Interviewer: The target is the G8 domain of human cell migration-inducing and hyaluronan-binding protein.

Target sequence: QPWNPGHDQDHHVHIGQGKTLLLTSSATVYSIHISEGGKLVIKDHDEPIVLRTRHILIDNGGELHAGSALCPFQGNFTIILYGRADEGIQPDPYYGLKYIGVGKGGALELHGQKKLSWTFLNK

Starting minibinder: DDSDEAVLRLNNPGQASLSVRVRNTATDDNRFVIKIIEDTDDSTLYRVRLLKNGETKIAYIRVPKDSSASLDVEITDDGAKVTLTQ

Co-folded model of the target and the binder:
């Protein structure tokens, strides 16, 4: 299911209830929580995708996918974690600000291309 | 020390790339966390942290620019298996 939330730093995102969302373009949100069987999948296409958020929490059956082990992601994907400590944001008690966390029942699957060093080819 | 941005990248030309597989099937409350500590012209430094059973375990992963690494983490009731390939 295509999902394009745009840019809104006040948007608190929860992906749950077994829903699968496909991020199709760059986005900025306040926070992302993937839980309750929810899945976020990054679209693999030529246009780079930049996802900006203060943090990502994945637990209780939630999953975040960019590519897979069998089909590594070919496009450019970037996660930017933003926010200053002095902005009054409630940090996680153990992790603070700007994190990607995988709690109980969560899964994170970010699979990029393996880079080959040119020095091996010149021998 | 709290900059505006910290970045994790896949397939960006000239940048460090970190593939990450984490599966957390443990039944206890625990949390695995990835943060970017440093992103310089030469490398990107990641810190991974596992809080489990009242203990904190920390590892650091440095990936040179224009190279890649792969982190595989399985968290179960028996503990965590962590494999880093560079």
């Amino acid at each position: 299911q295509p999902w394009n939330p745009g840019h809104d730093q006040d948007h608190h995102v929860h992906i749950g209830q077994g829903k699968t969302l496909l991020l199709t373009s760059s986005a900025t949100v306040y926070s992302i929580h993937i839980s309750e069987g929810g899945k976020l999948v990054i679209k693999d296409h030529d246009e780079p995708i930049v996802l900006r958020t203060r943090h990502i929490l994945i637990d209780n059956g939630g999953e975040l996918h960019a590519g897979s082990a069998l089909c590594p992601f070919q496009g450019n994907f970037t996660i930017i974690l933003y926010g200053r400590a002095d902005e009054g944001i409630q940090p996680d008690p153990y992790y603070g600000l700007k994190y990607i966390g995988v709690g109980k029942g969560g899964a994170l699957e970010l699979h990029g291309q393996k880079k080959l060093s040119w020095t091996f080819l010149n021998k | 020390d709290d900059s505006d941005e910290a970045v994790l990248r896949l397939n960006n030309p000239g940048q460090a790339s970190l593939s990450v597989r984490v599966r957390n099937t443990a039944t206890d409350d625990n949390r695995f966390v990835i943060k970017i500590i440093e992103d310089t012209d030469d490398s990107t430094l990641y810190r991974v942290r596992l809080l489990k059973n009242g203990e904190t375990k920390i590892a650091y992963i440095r990936v040179p620019k224009d190279s890649s690494a792969s982190l595989d983490v399985e968290i179960t009731d028996d503990g965590a298996k962590v494999t880093l390939t560079q």

Designer: All structures and binding changes here are computed predictions, not laboratory observations.

Interviewer: Binder N11 hydrogen-bonds to the target backbone at F73, G75 and Q113, and binder S19 does so at G112. Tell me if N11T+S19R compromises binding.

Designer: Yes, predicted binding is badly compromised. The mutant has no reliable placement on the target, so its contacts are unknown. Arginine may be too bulky here, but neither swap can be blamed alone.

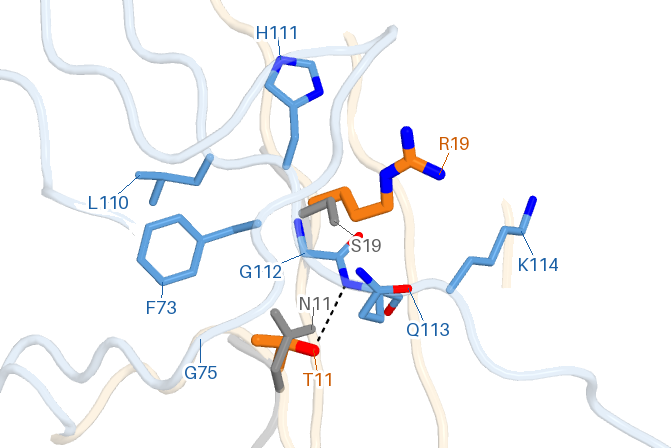
N11T+S19R near target F73, G75, G112 and Q113, with old side chains gray, new ones orange and target residues blue. Throughout, dashed lines are the polar contacts of just the one model drawn; the text counts only contacts that most of the models share.

Interviewer: Binder V33 rests against target Y95. Is N11S+V33A, which shortens both it and the backbone-bonding asparagine, deleterious?

Designer: Yes, severely so in the prediction, and again the bound arrangement is uncertain. Serine may be too short to bridge the backbone groups that asparagine reaches.

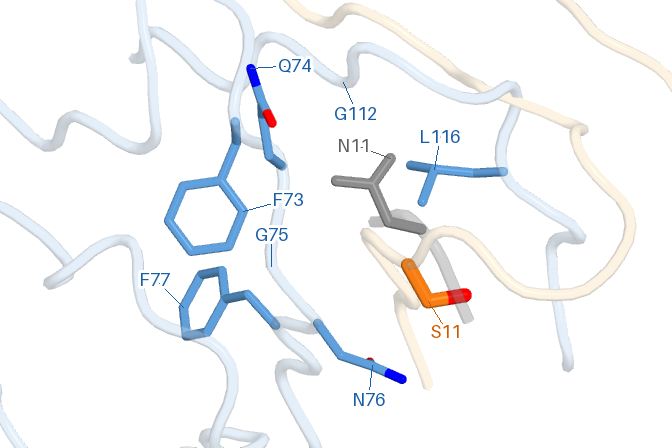
N11S beside target F73, G75 and G112.

Interviewer: S19N+V33A+K35R+R49K brings in binder K35, which bonds to the target backbone at Y95 and L97 and lies against Y99. Binder R49 contacts target Y94 and Y95. Is this mutant a stronger binder?

Designer: No, it is predicted to be much weaker. Binder N19 and A33 keep their partners, but R35 only grazes the target loop and K49 has no lasting contact. A looser hold on that loop may contribute.

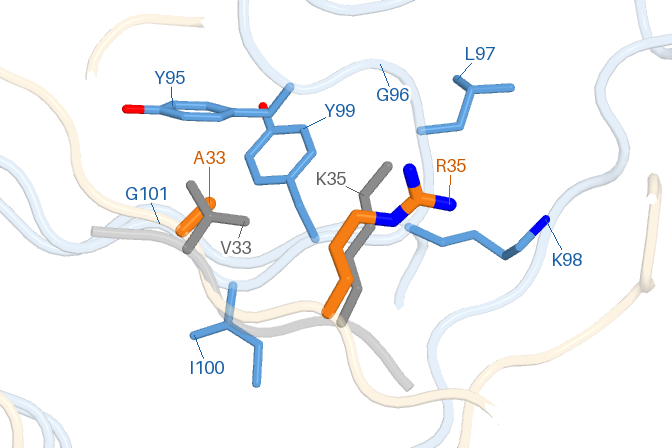
K35R and V33A near target Y95, L97 and Y99.

Interviewer: R9S+K35N replaces that same lysine, plus binder R9, which only brushes target F77 and T78. How would you characterise its impact on the bound state?

Designer: The modelled bound state is stabilised, and this becomes the baseline. Binder S9 stays marginal, while N35 hydrogen-bonds to the target backbone at L97 and K98. A short, neutral amide may suit that loop, though either swap could supply the gain.

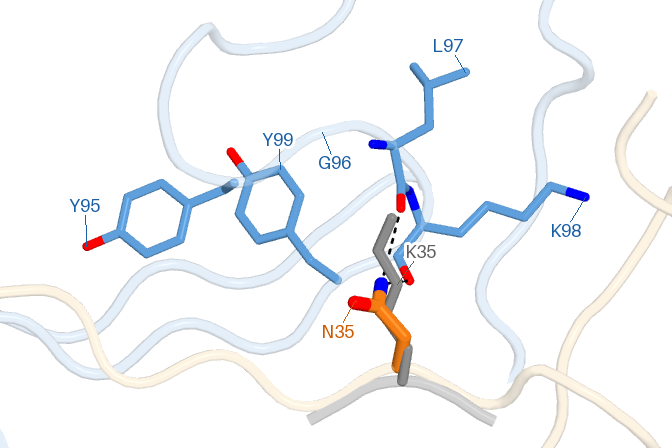
K35N beside target Y95, L97, K98 and Y99.

Interviewer: Binder S19 bonds to target G112, while binder L50 has no stable target partner. Could you tell me whether S19D+L50I improves affinity?

Designer: No, predicted affinity is steady, so the baseline stays. Binder D19 keeps the bond and nestles against target H111 and G112, while binder I50 stays clear. The salt bridge from binder R21 to target E109 disappears, perhaps offsetting the added packing.

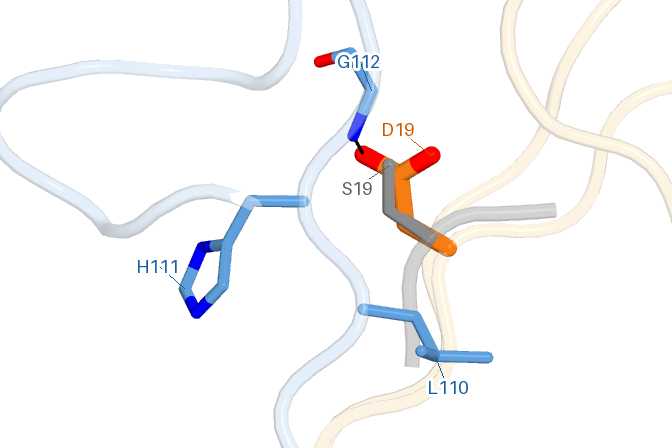
S19D beside target L110, H111 and G112.

Interviewer: Binder I34 pairs backbone to backbone with target I100. Is N11T+I34L, which also revisits the loop asparagine, deleterious?

Designer: No, it is computed to be neutral and is not kept. Binder T11 retains bonds to target F73 and Q113, and binder L34 adds side-chain contact with target I100. Threonine is therefore tolerable in this setting, which casts suspicion on S19R in the earlier pair.

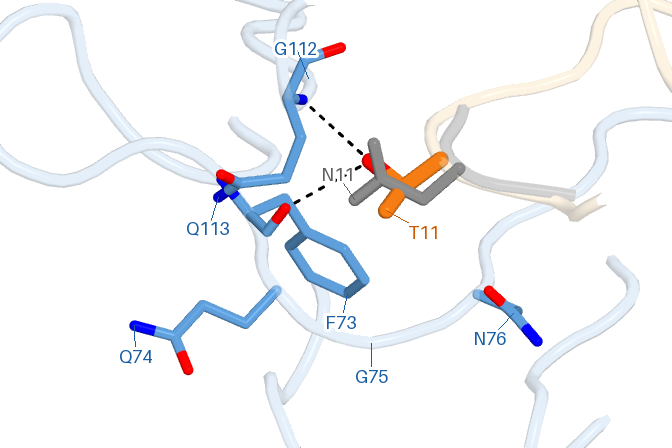
N11T beside target F73, G75 and Q113.

Interviewer: Binder R31 hydrogen-bonds to target Y95 and leans on it, just along the strand from binder V33 and I34. Is S19D+R31P+V33A+I34R a stronger binder?

Designer: No, it is expected to be far weaker. Binder P31 loses contact, R34 shifts to target Y94 and Y95, and the backbone pairing with target I100 and V102 is gone. Proline lacks a backbone NH and arginine puts charge in a hydrophobic position, so either could disrupt this strand.

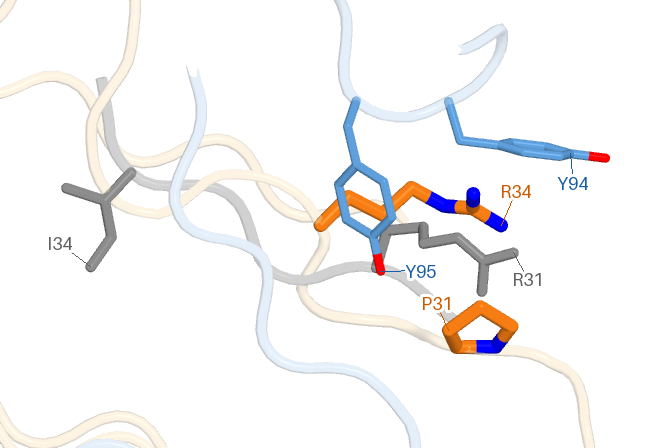
I34R and R31P near target Y94 and Y95, with the old binder overlaid on the new pose.

Interviewer: In S3D+V33A+I36L+L50I, only the valine has a firm partner, target Y95. Binder S3 skims target R84 and K98, and binder I36 skims target L81. What happens to the bound state?

Designer: It is essentially unaltered in the model, and the baseline stands. Binder A33 still reaches target Y95, and the backbone of binder D3 bonds to target K98. The other two contribute little contact. A methyl group seems sufficient at position 33.

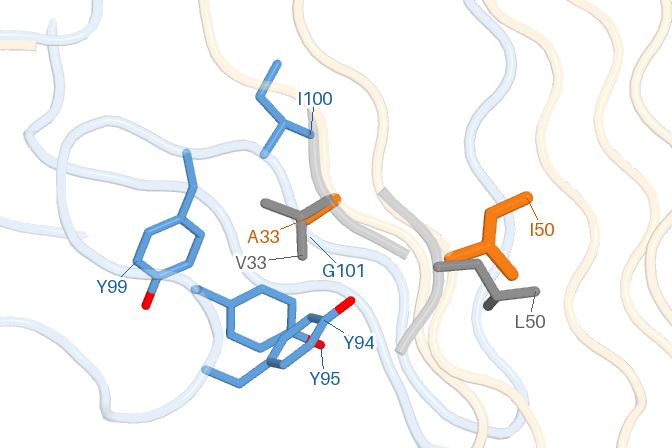
V33A and L50I near target Y94 and Y95.

Interviewer: Binder D4 sits loosely near target R84 and K98, and binder F32 pairs its backbone with target V102. Does D4W+F32H improve affinity?

Designer: No, predicted affinity drops sharply. Binder W4 lies against target R84 and K98, and binder H32 keeps the pairing, but binder R23 and N24 lose contacts. The more polar histidine may fill phenylalanine's space poorly, although tryptophan's bulk could also be responsible.

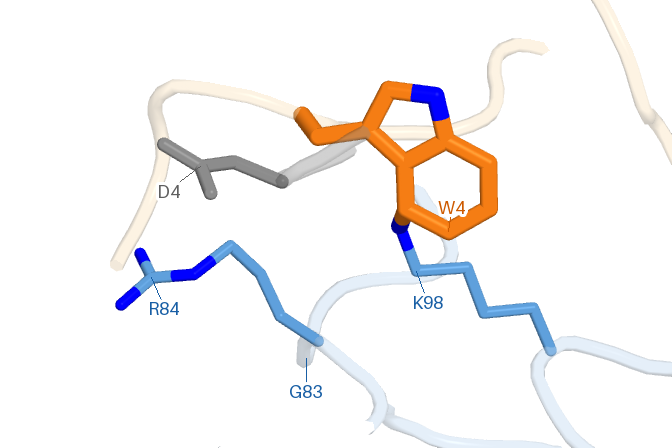
D4W beside target G83, R84 and K98.

Interviewer: N12E+V33A+I34L+R49K returns to the residues facing target Y95 and I100. In the baseline, binder N12 lightly touches target N76 and T78, and binder R49 just reaches target Y94 and Y95. Tell me if this compromises binding.

Designer: It doesn't; it slightly strengthens predicted binding, and all four swaps join the baseline. Binder L34 fits against target I100, binder K49 engages target Y94, and the backbone of binder E12 bonds to target K115. The alanine keeps its tyrosine contact. Snugger packing may help, but no single swap earns the credit.

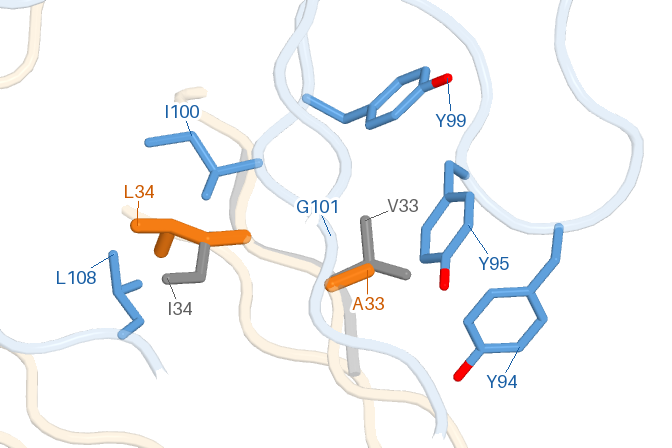
V33A and I34L near target Y95, I100 and L108.

Interviewer: With binder L34 now against target I100, and binder S19 still bonded to target G112, is S19D+L34I deleterious?

Designer: Yes, it is predicted to be deleterious. Binder D19 keeps its bond and adds contact with target H111. Binder I34 holds the backbone pairing but loses side-chain contact with target I100. That loss may matter in this combination, since S19D was harmless alongside L50I.

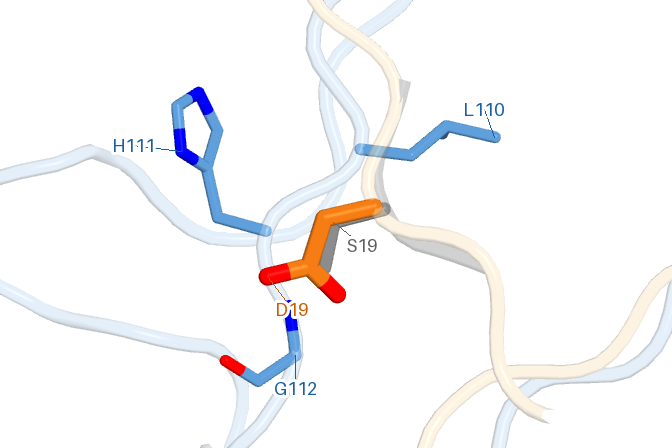
S19D next to target L110, H111 and G112.

Interviewer: Binder N35 now bonds to the target backbone at Y95, L97 and K98. Is L34I+N35K, which restores two starting residues, a stronger binder?

Designer: No, it is modelled to bind about as well, so nothing is carried forward. Binder K35 bonds to target Y95 and L97 and regains target Y99, and this time binder I34 does pack against target I100. Any advantage of leucine or asparagine here apparently depends on the surrounding sequence.

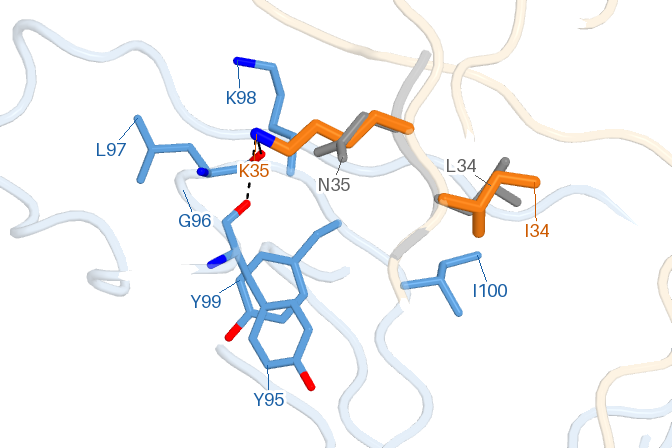
N35K and L34I near target Y95, L97, Y99 and I100.

Interviewer: Binder N11 still ties together target F73, G75 and Q113, while binder Q15 hardly meets target K115. How does N11S+Q15G affect the bound state?

Designer: The computed bound state is destabilised. Both new residues make backbone bonds to target K115, but the asparagine's network is gone. Both mutants carrying S11 fare poorly, which suggests serine cannot do that job, though glycine may also loosen the loop.

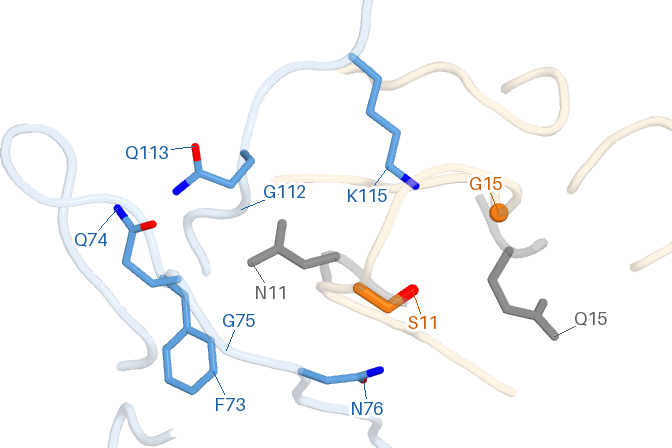
N11S+Q15G near target F73, G75, Q113 and K115.

Interviewer: Binder A6 pairs its backbone with target L81, and binder K52 makes no persistent target contact. Could you say whether A6G+K52V improves affinity?

Designer: Yes, predicted affinity improves slightly, making this the baseline. Binder G6 keeps the pairing and V52 stays off the target. Nearby, binder E5 and L8 gain packing against target Y82 and I79, respectively. The strand may settle closer, but the swapped residues' own contacts do not explain the gain.

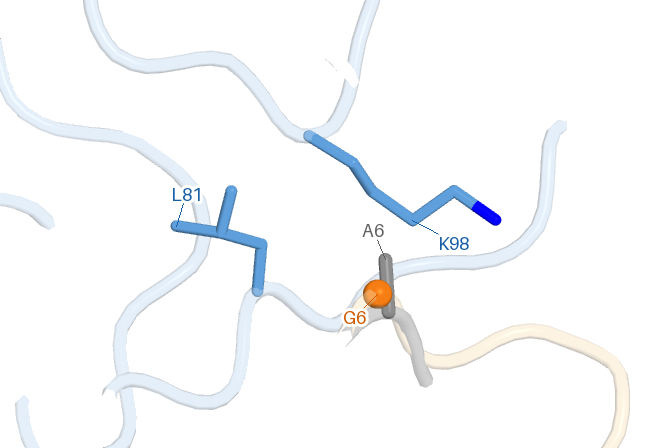
A6G near target L81 and K98.

Interviewer: On this baseline, binder S19 keeps its bond to target G112 and binder L50 grazes target Y94. Tell me if S19D+L50I compromises binding here.

Designer: No, predicted binding is intact, and the baseline is unchanged. The isoleucine stays peripheral, and the apparent trade recurs: binder D19 gains packing with target H111 and G112, while binder R21 loses target E109.

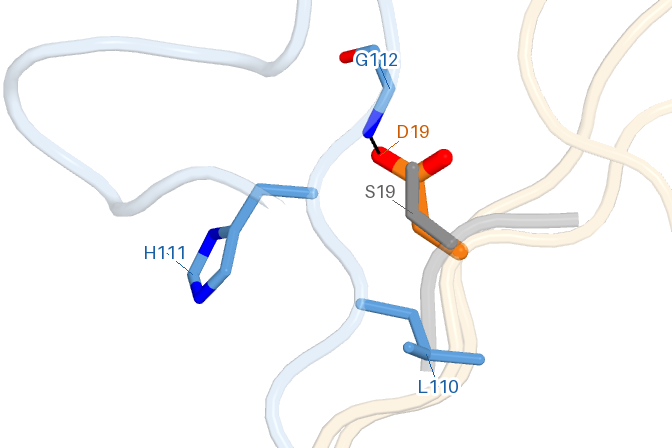
S19D alongside target L110, H111 and G112.

Interviewer: Binder R21 forms that salt bridge with target E109 and lies across target H111. Binder D4 contacts target R84 and K98. Is D4F+R21N deleterious?

Designer: Yes, the prediction is unfavourable. Binder N21 hydrogen-bonds to target L110 and H111 but cannot form a salt bridge, and binder F4 rests on target K98 instead of R84. Lost charge pairing may contribute, yet the S19D+L50I mutants shed that bridge without net harm, so the aromatic residue is also suspect.

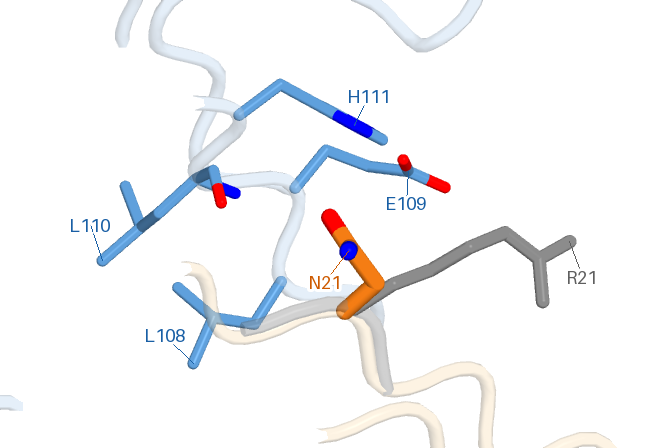
R21N beside target E109, L110 and H111.

Interviewer: Which design comes out best overall?

Designer: The one carrying A6G+R9S+N12E+V33A+I34L+K35N+R49K+K52V. It is predicted to bind far better than the start, and its interface is modelled with confidence.

Its sequence: DDSDEGVLSLNEPGQASLSVRVRNTATDDNRFALNIIEDTDDSTLYRVKLLVNGETKIAYIRVPKDSSASLDVEITDDGAKVTLTQ

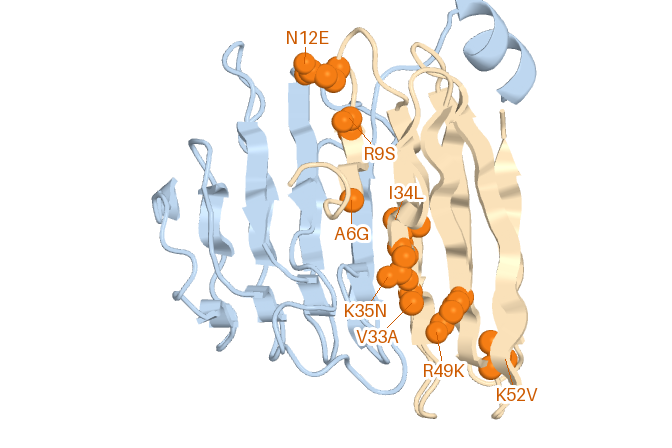
The whole final complex, with the target pale blue, the binder pale orange and side chains that differ from the start as orange spheres.

Interviewer: What does this target want from a binder?

Designer: The predictions favor three binder strands pairing with the target's backbone. Binder positions 6, 8 and 10 meet target L81, I79 and F77. Binder 20, 22 and 24 run along target L110 to G105, and binder 32 and 34 meet target V102 and I100. Hydrophobic side chains at binder 8, 10, 20, 22, 32 and 34 add packing, with leucine at 34 perhaps holding a small edge.

Around that core, they favor asparagines at binder 11 and 24 for bonding to the target backbone, with threonine tolerated at 11 in one setting. Serine suits 19, alanine suffices at 33, and asparagine or lysine serves at 35. Binder R31, K49 and L51 cover target Y94 and Y95. Binder E5 complements target R52, while binder R21 and R23 complement target E109.

The swaps to avoid, though each appears only in combination, are serine at 11, arginine at 19, 34 or 35, proline at 31, histidine at 32, asparagine at 21 and large aromatics at 4.